Mutating a nanobody against a bacterial toxin

A phenylalanine on one strand of a bacterial toxin lies against a cluster of small nanobody side chains. That toxin is the target here, and the 121-residue nanobody is the binder. All the structures and binding effects that follow are inferred by computation, not observed.

The toxin sequence: MYLAIKFSKSAFKHGITEADIRMAFDNVLYDERLDDSDGEEYINARFLLIGFDRNANLLEILYNIIDENTIKVFHAMKCRNIYLPRIKYKEN

The starting nanobody: QVQLQESGGGVVGPGGSLRLACAFSGRILSDYAAAWFRQTPGEERDFVAAISSSGAYTSYGDFVEGRFTITRDNAKNTVNLQMNFLKPEDTADYYCAAAGYDDGGGQETYWGQGTQVTVSS

This is the structural model for those sequences.
Amino acid sequence: MYLAIKFSKSAFKHGITEADIRMAFDNVLYDERLDDSDGEEYINARFLLIGFDRNANLLEILYNIIDENTIKVFHAMKCRNIYLPRIKYKEN
Amino acid sequence: QVQLQESGGGVVGPGGSLRLACAFSGRILSDYAAAWFRQTPGEERDFVAAISSSGAYTSYGDFVEGRFTITRDNAKNTVNLQMNFLKPEDTADYYCAAAGYDDGGGQETYWGQGTQVTVSS
């Protein structure tokens, strides 16, 4: 199955290249739907991906699912500390 | 003076096993996510496996197909890669890496020097 990745202009504002983003999708460490699914529509759902690029930088990537074969990345940068609790903590 | 040092590489026959270790010094590894990559001459670097700082989340490259297991021992400041059912196509230099944060919130990344794994028929 082929995954099409589209990019908004905002995806590049922090200097992460398209190649780095595509690499992070090949080695996903953590992936989470951020929006509460209770009563929410699919078109606004945001997904967080945390993964390494080929230089072992840990990236945070936000994307929407457009259709079953297509996503749109709208945010990418070196992963900030604010997302570490999502991969450090275990729920009680 | 932060260093990662790989060990455990060597020559093994098809179907064999090797256990790679990555020793982290100069910093506390439990603050870092870690990964293994591999590379053969003339090819791009491949992702092998990653593990979150707590050990709760792991990821593997598709070619691993359940044959490798990444673990961490934070008390010993090590990350390990157990490699089973090795195939000739697993022949490569294996590198460990770690990513974490300094006190200013900037991400820092460290690499080992690599250890060679050769799977020969």

Numbering runs sequentially along each chain, with no antibody scheme. The phenylalanine is toxin F52, and it meets nanobody A33, A35, A50 and A99. On one side, the CDR2 loop reaches toxin V28, Y30 and the stretch from I87 to K90. Elsewhere, CDR3 and the framework cover toxin R54 to L58, and nanobody Y101 lies along toxin C79 to L84. Mutations are always in the nanobody, and each mutant is built on and compared with the baseline, the best design so far.

The first mutant pairs Y57I in CDR2 with A99V in CDR3. The tyrosine rests on toxin Y30 and I87, the alanine on toxin F52. What the pair produces is weaker predicted binding, so it is dropped. V99 adds toxin A56 and L58, but I57 loses toxin I87 and nanobody A33 leaves F52. Isoleucine may lack the necessary reach, though either mutation could be responsible.

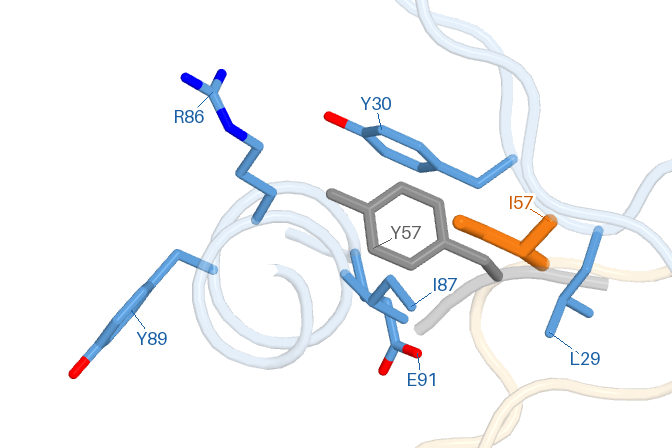
Y57I near toxin Y30 and I87, with the old side chain gray, the new one orange and toxin residues blue. Dashes in these pictures mark polar contacts in a single prediction; the text follows the consensus of the predictions, so the two can differ.

Next come T58S and T109P. T58 in CDR2 only grazes toxin L29, while T109 in CDR3 lies against toxin A56 and hydrogen-bonds to its backbone. With both applied, binding is presumably reduced, and neither is kept. P109 retains the packing without the bond, and nanobody Y101 loses toxin C79. Proline's rigid backbone may disturb CDR3.

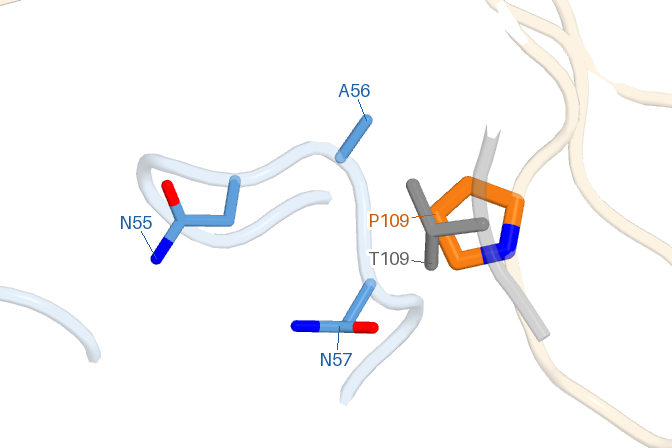
T109P beside toxin N55, A56 and N57.

T109V changes that same threonine, alongside S54L in CDR2, where serine bonds to the backbone of toxin I87 and touches K88. The change is predicted to help binding, and this becomes the baseline. Both side chains give up their hydrogen bonds, but L54 lies across toxin K88 and Y89, and V109 stays on toxin A56. Nonpolar contact seems to be adequate compensation.

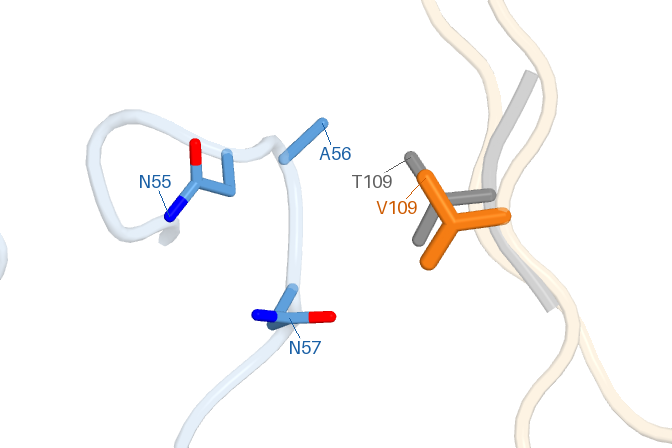
T109V beside toxin N55, A56 and N57.

I51V and Y57F both trim CDR2. I51 hardly meets toxin L29, whereas Y57 now spans toxin L29, Y30, I87 and K90. With these mutations, the modelled complex holds about as well as before, and the baseline stays. F57 keeps everything but K90, suggesting that the tyrosine hydroxyl contributes little here.

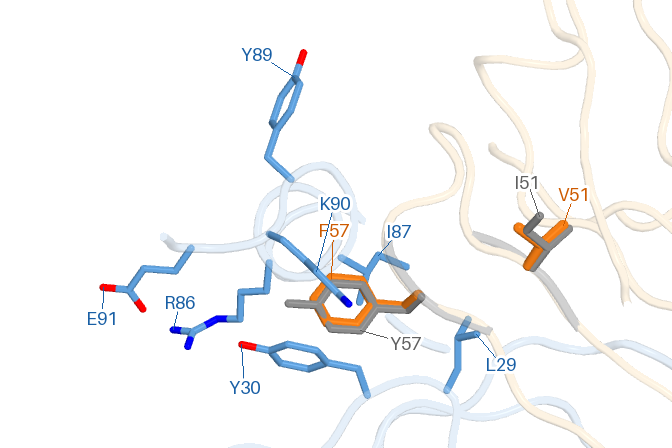
Y57F and I51V near toxin L29, Y30, I87 and K90.

S52P and S59A replace two CDR2 serines. S52 touches toxin I87 and bonds to its backbone, and S59 bonds to the backbone of toxin N27 and V28. For this mutant, the interface is expected to bind worse, so it is set aside. P52 only brushes the toxin, and A59 simply rests on toxin N27. Neither has a hydroxyl, and the missing bonds are the likely cost.

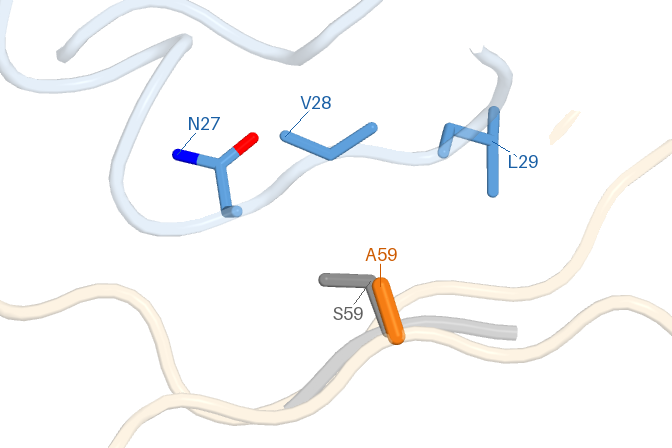
S59A beside toxin N27, V28 and L29.

Y57W enlarges the ring spanning toxin L29, Y30, I87 and K90, and comes with A99V, replacing the alanine on toxin F52. In this mutant, the predicted interaction is greatly weakened, and the baseline stands. V99 again adds toxin A56 and L58, but both W57 and nanobody S52 lose toxin I87. The bulkier ring may displace that stretch, and a new salt bridge from nanobody D31 to toxin K88 does not make up for it.

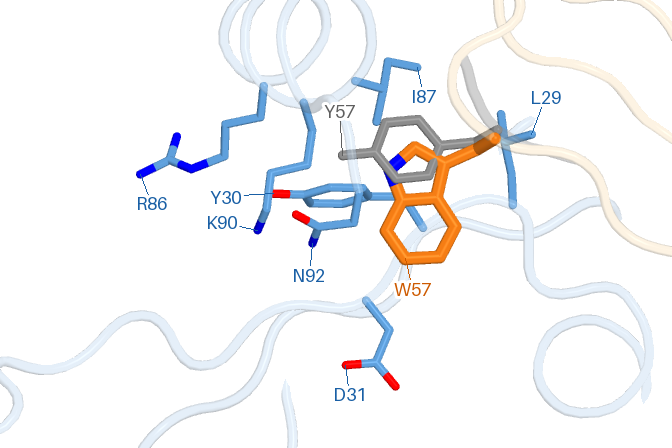
Y57W near toxin L29, Y30, I87 and K90.

A56S, at a CDR2 alanine touching toxin Y89 and K90, is combined with Y57F at the neighboring tyrosine. What they produce is much weaker computed binding, and both are discarded. S56 bonds to toxin E91, and nanobody S52 switches from toxin I87 to E91 too. Since Y57F was tolerated earlier, suspicion falls on the new hydroxyl, which may draw the toxin's tail into a poorer arrangement.

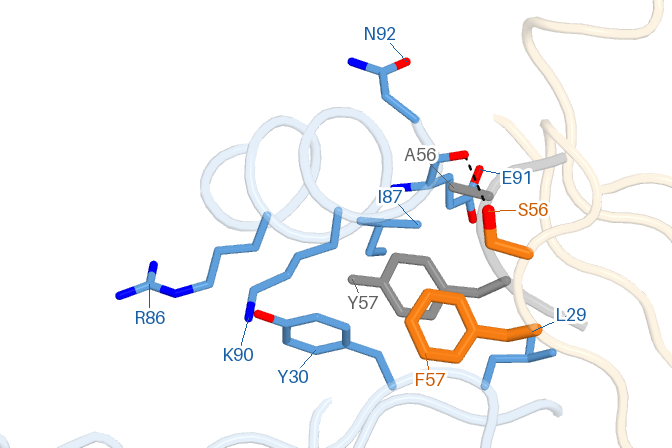
Y57F and A56S near toxin Y30, I87, K90 and E91.

A34M in CDR1 and T58I in CDR2 alter residues that only skim the toxin, at F52 and at V28 and L29 respectively. With these applied, binding is presumably reduced, so the baseline is unchanged. Both new side chains remain peripheral, and nanobody A33 slips off toxin F52. The contacts offer no clear explanation.

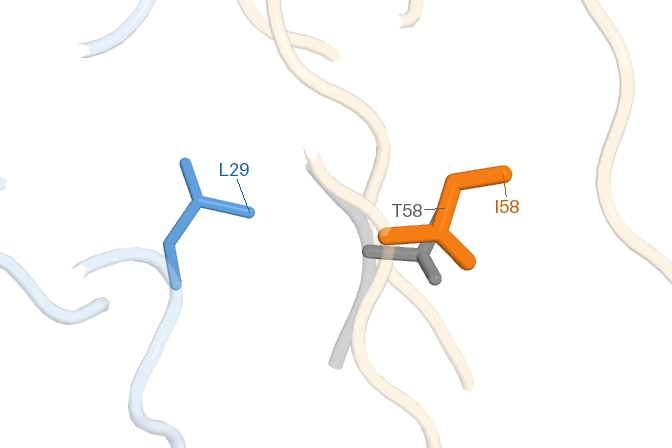
T58I beside toxin L29.

A50L and A99T enlarge two of the alanines against toxin F52. The change is predicted to hurt binding badly and is not kept. L50 gains toxin N27 and L29, and T99 bonds to the backbone of toxin A56. However, nanobody S52 and L54 trade toxin I87 and K88 for E91. Crowding near F52 may shift CDR2, so extra local contacts come at a price.

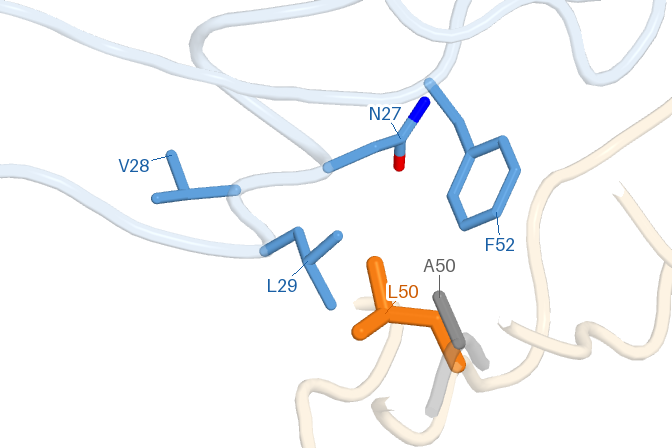
A50L among toxin N27, V28, L29 and F52.

S52G removes the serine bonded to toxin I87, while A56I enlarges the alanine on toxin Y89 and K90. Owing to the pair, the modelled complex weakens, and the baseline remains. I56 reaches nothing new, G52 makes only glancing contact, and nanobody Y57 loses toxin L29. As with proline, the lost serine bond is a plausible cause.

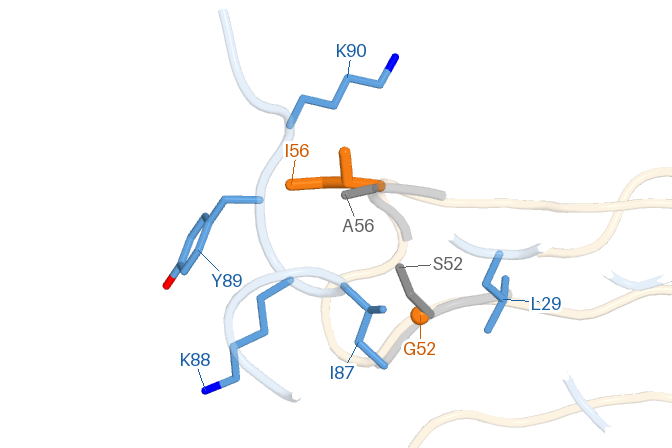
A56I and S52G near toxin L29, I87, Y89 and K90.

S53Q lengthens a CDR2 serine that scarcely reaches toxin K88, and T58I again replaces the threonine skimming toxin V28 and L29. For this mutant, the interface is predicted to bind better, making it the baseline. Q53 lies against toxin I87 and K88 and bonds to the backbone of L84, while I58 stays peripheral. Glutamine's length and polar tip probably account for the gain, though it is not tested alone.

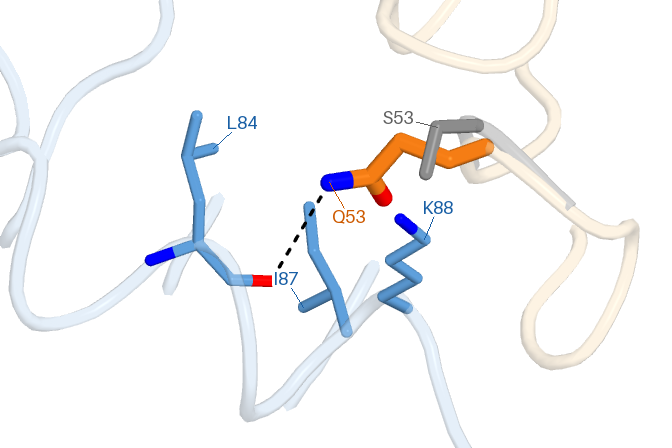
S53Q beside toxin L84, I87 and K88.

Q53I replaces that glutamine, together with A35W at a CDR1 alanine facing toxin F52. In this mutant, the computed interaction is severely weakened, and the baseline is retained. The model cannot place the nanobody reliably, so there are no new contacts to read. A tryptophan probably has no room against F52, although losing the glutamine may matter too.

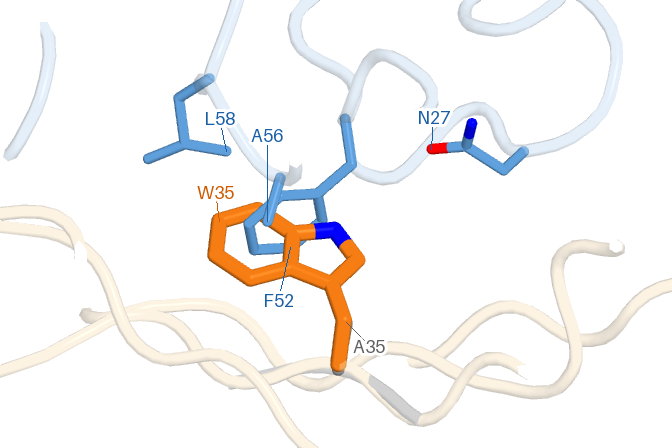
A35W, overlaid on the baseline's pose, with toxin N27, F52, A56 and L58.

A33V and A99V enlarge alanines in CDR1 and CDR3 that both now touch toxin F52 and L58. What they produce is tighter predicted binding, and both carry forward. V33 keeps both contacts, V99 settles on L58, and nanobody F47 joins in on F52. Modest growth seems to fill this nonpolar patch. The earlier A99V losses may therefore reflect its partners at position 57, or the absence of V33.

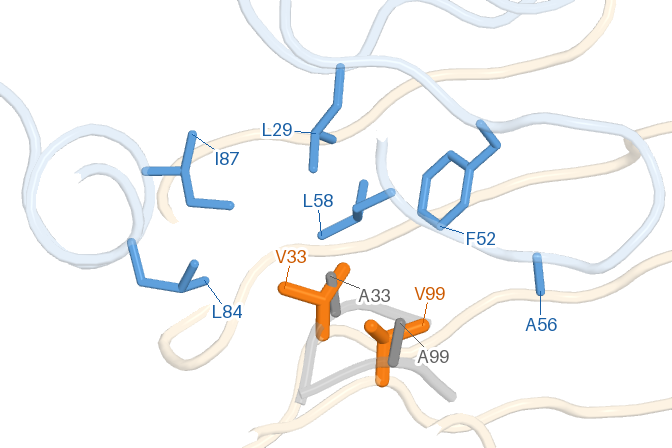
A33V and A99V around toxin F52, A56 and L58.

L54A and Y57S shrink the leucine on toxin K88 and Y89 and the tyrosine across toxin L29, Y30, I87 and K90. With both applied, binding is presumably much reduced, and they are dropped. A54 hardly reaches K88. S57 keeps L29 and bonds to the K90 backbone but loses Y30 and I87. Too much packing surface has probably gone.

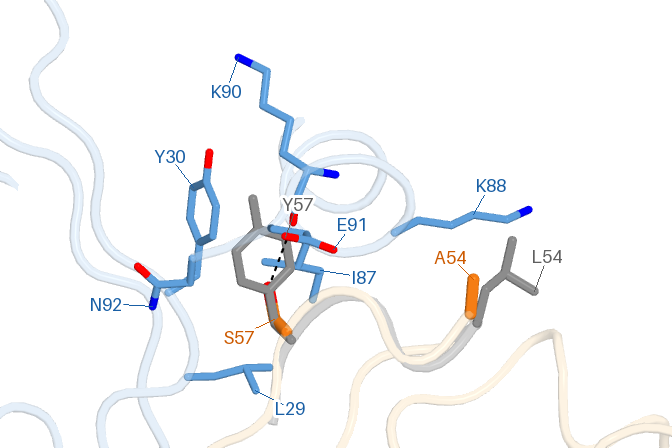
Y57S and L54A near toxin L29, Y30, I87, K88 and K90.

Y57N puts an amide in place of that same tyrosine, and A34M changes an alanine that now has no stable toxin contact. The change is predicted to help binding and gives a new baseline. M34 stays out of the interface. N57 keeps toxin L29 and Y30 while bonding to the backbone of toxin I87, K90 and N92. An amide can both donate and accept hydrogen bonds, which may let it gather the tail as serine cannot.

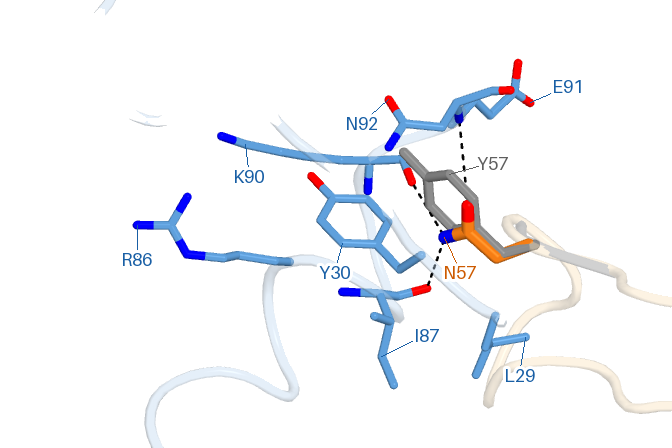
Y57N near toxin L29, Y30, I87, K90 and N92.

I58L alters a residue at the fringe of toxin L29, and V109I extends the valine on toxin A56. With these mutations, the modelled complex is about as strong as before, so neither is adopted. L58 remains marginal and I109 also reaches toxin N57. Both positions appear to tolerate similar nonpolar side chains.

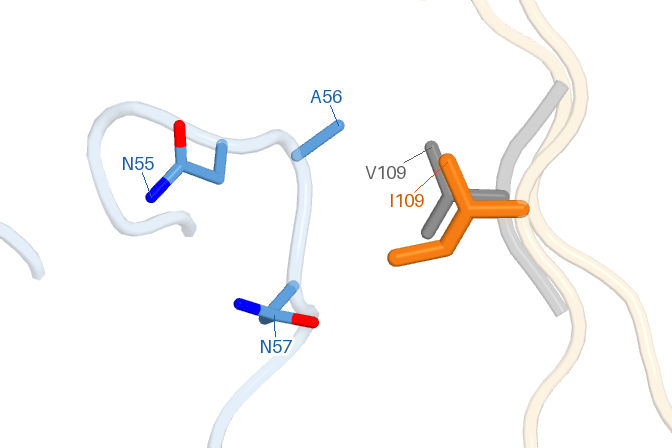
V109I beside toxin N55, A56 and N57.

I28T changes a CDR1 residue with no lasting toxin contact, and N57Y reverts the asparagine bonded to the toxin's tail. For this mutant, the interface is expected to bind much the same, and the baseline stays. T28 remains uninvolved. Y57 again packs across toxin L29, Y30, I87 and K90, and nanobody A56 regains toxin Y89 and K90. Packing seems able to replace the bonds, which cautions against crediting the previous gain to asparagine alone.

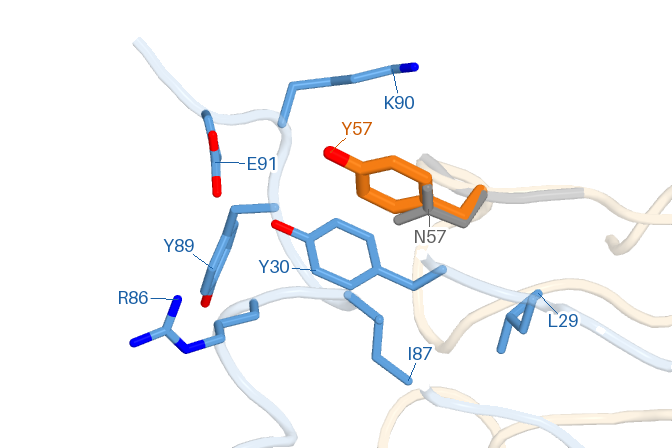
N57Y near toxin L29, Y30, I87 and K90.

The best design overall carries A33V, A34M, S53Q, S54L, Y57N, T58I, A99V and T109V. It is predicted to bind far better than the starting nanobody, and its interface is modelled with confidence.

Its sequence: QVQLQESGGGVVGPGGSLRLACAFSGRILSDYVMAWFRQTPGEERDFVAAISQLGANISYGDFVEGRFTITRDNAKNTVNLQMNFLKPEDTADYYCAAVGYDDGGGQEVYWGQGTQVTVSS

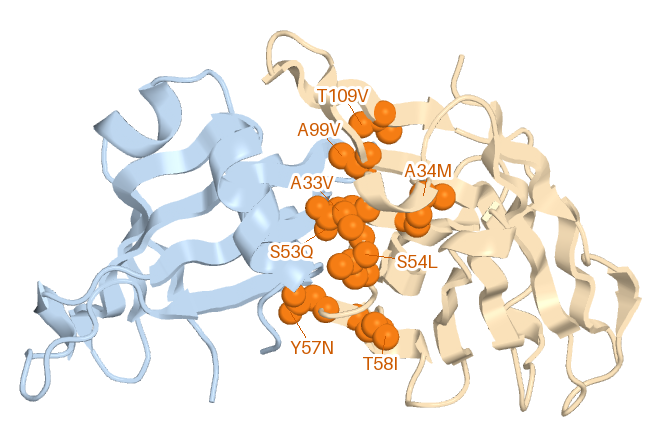
The whole final complex, with the toxin pale blue, the nanobody pale orange and side chains that differ from the start as orange spheres.

For this toxin, the predictions favor a close nonpolar fit around its F52 and L58. That means valines at nanobody positions 33 and 99 and alanines at 35 and 50, backed by F37 and F47. Valine or isoleucine at 109 suits toxin A56. Nanobody Y101 along toxin C79 to L84, Q107 at toxin L58, W111 at toxin N55 and A56, and E44's salt bridge to toxin R54 also carry the final interface, though none is mutated here.

In CDR2, the predictions favor serines at 52 and 59 to bond to the toxin backbone, glutamine at 53 and leucine at 54 to cover toxin K88, and alanine at 56. Position 57 takes either an aromatic ring of tyrosine's size or an asparagine that bonds to the tail. Because mutations come in pairs, individual credit remains uncertain. The patterns to avoid are large side chains at 35 or 50, proline at 109, loss of those serine hydroxyls, shrinking 54 and 57 together, and changes that pull nanobody S52 away from toxin I87.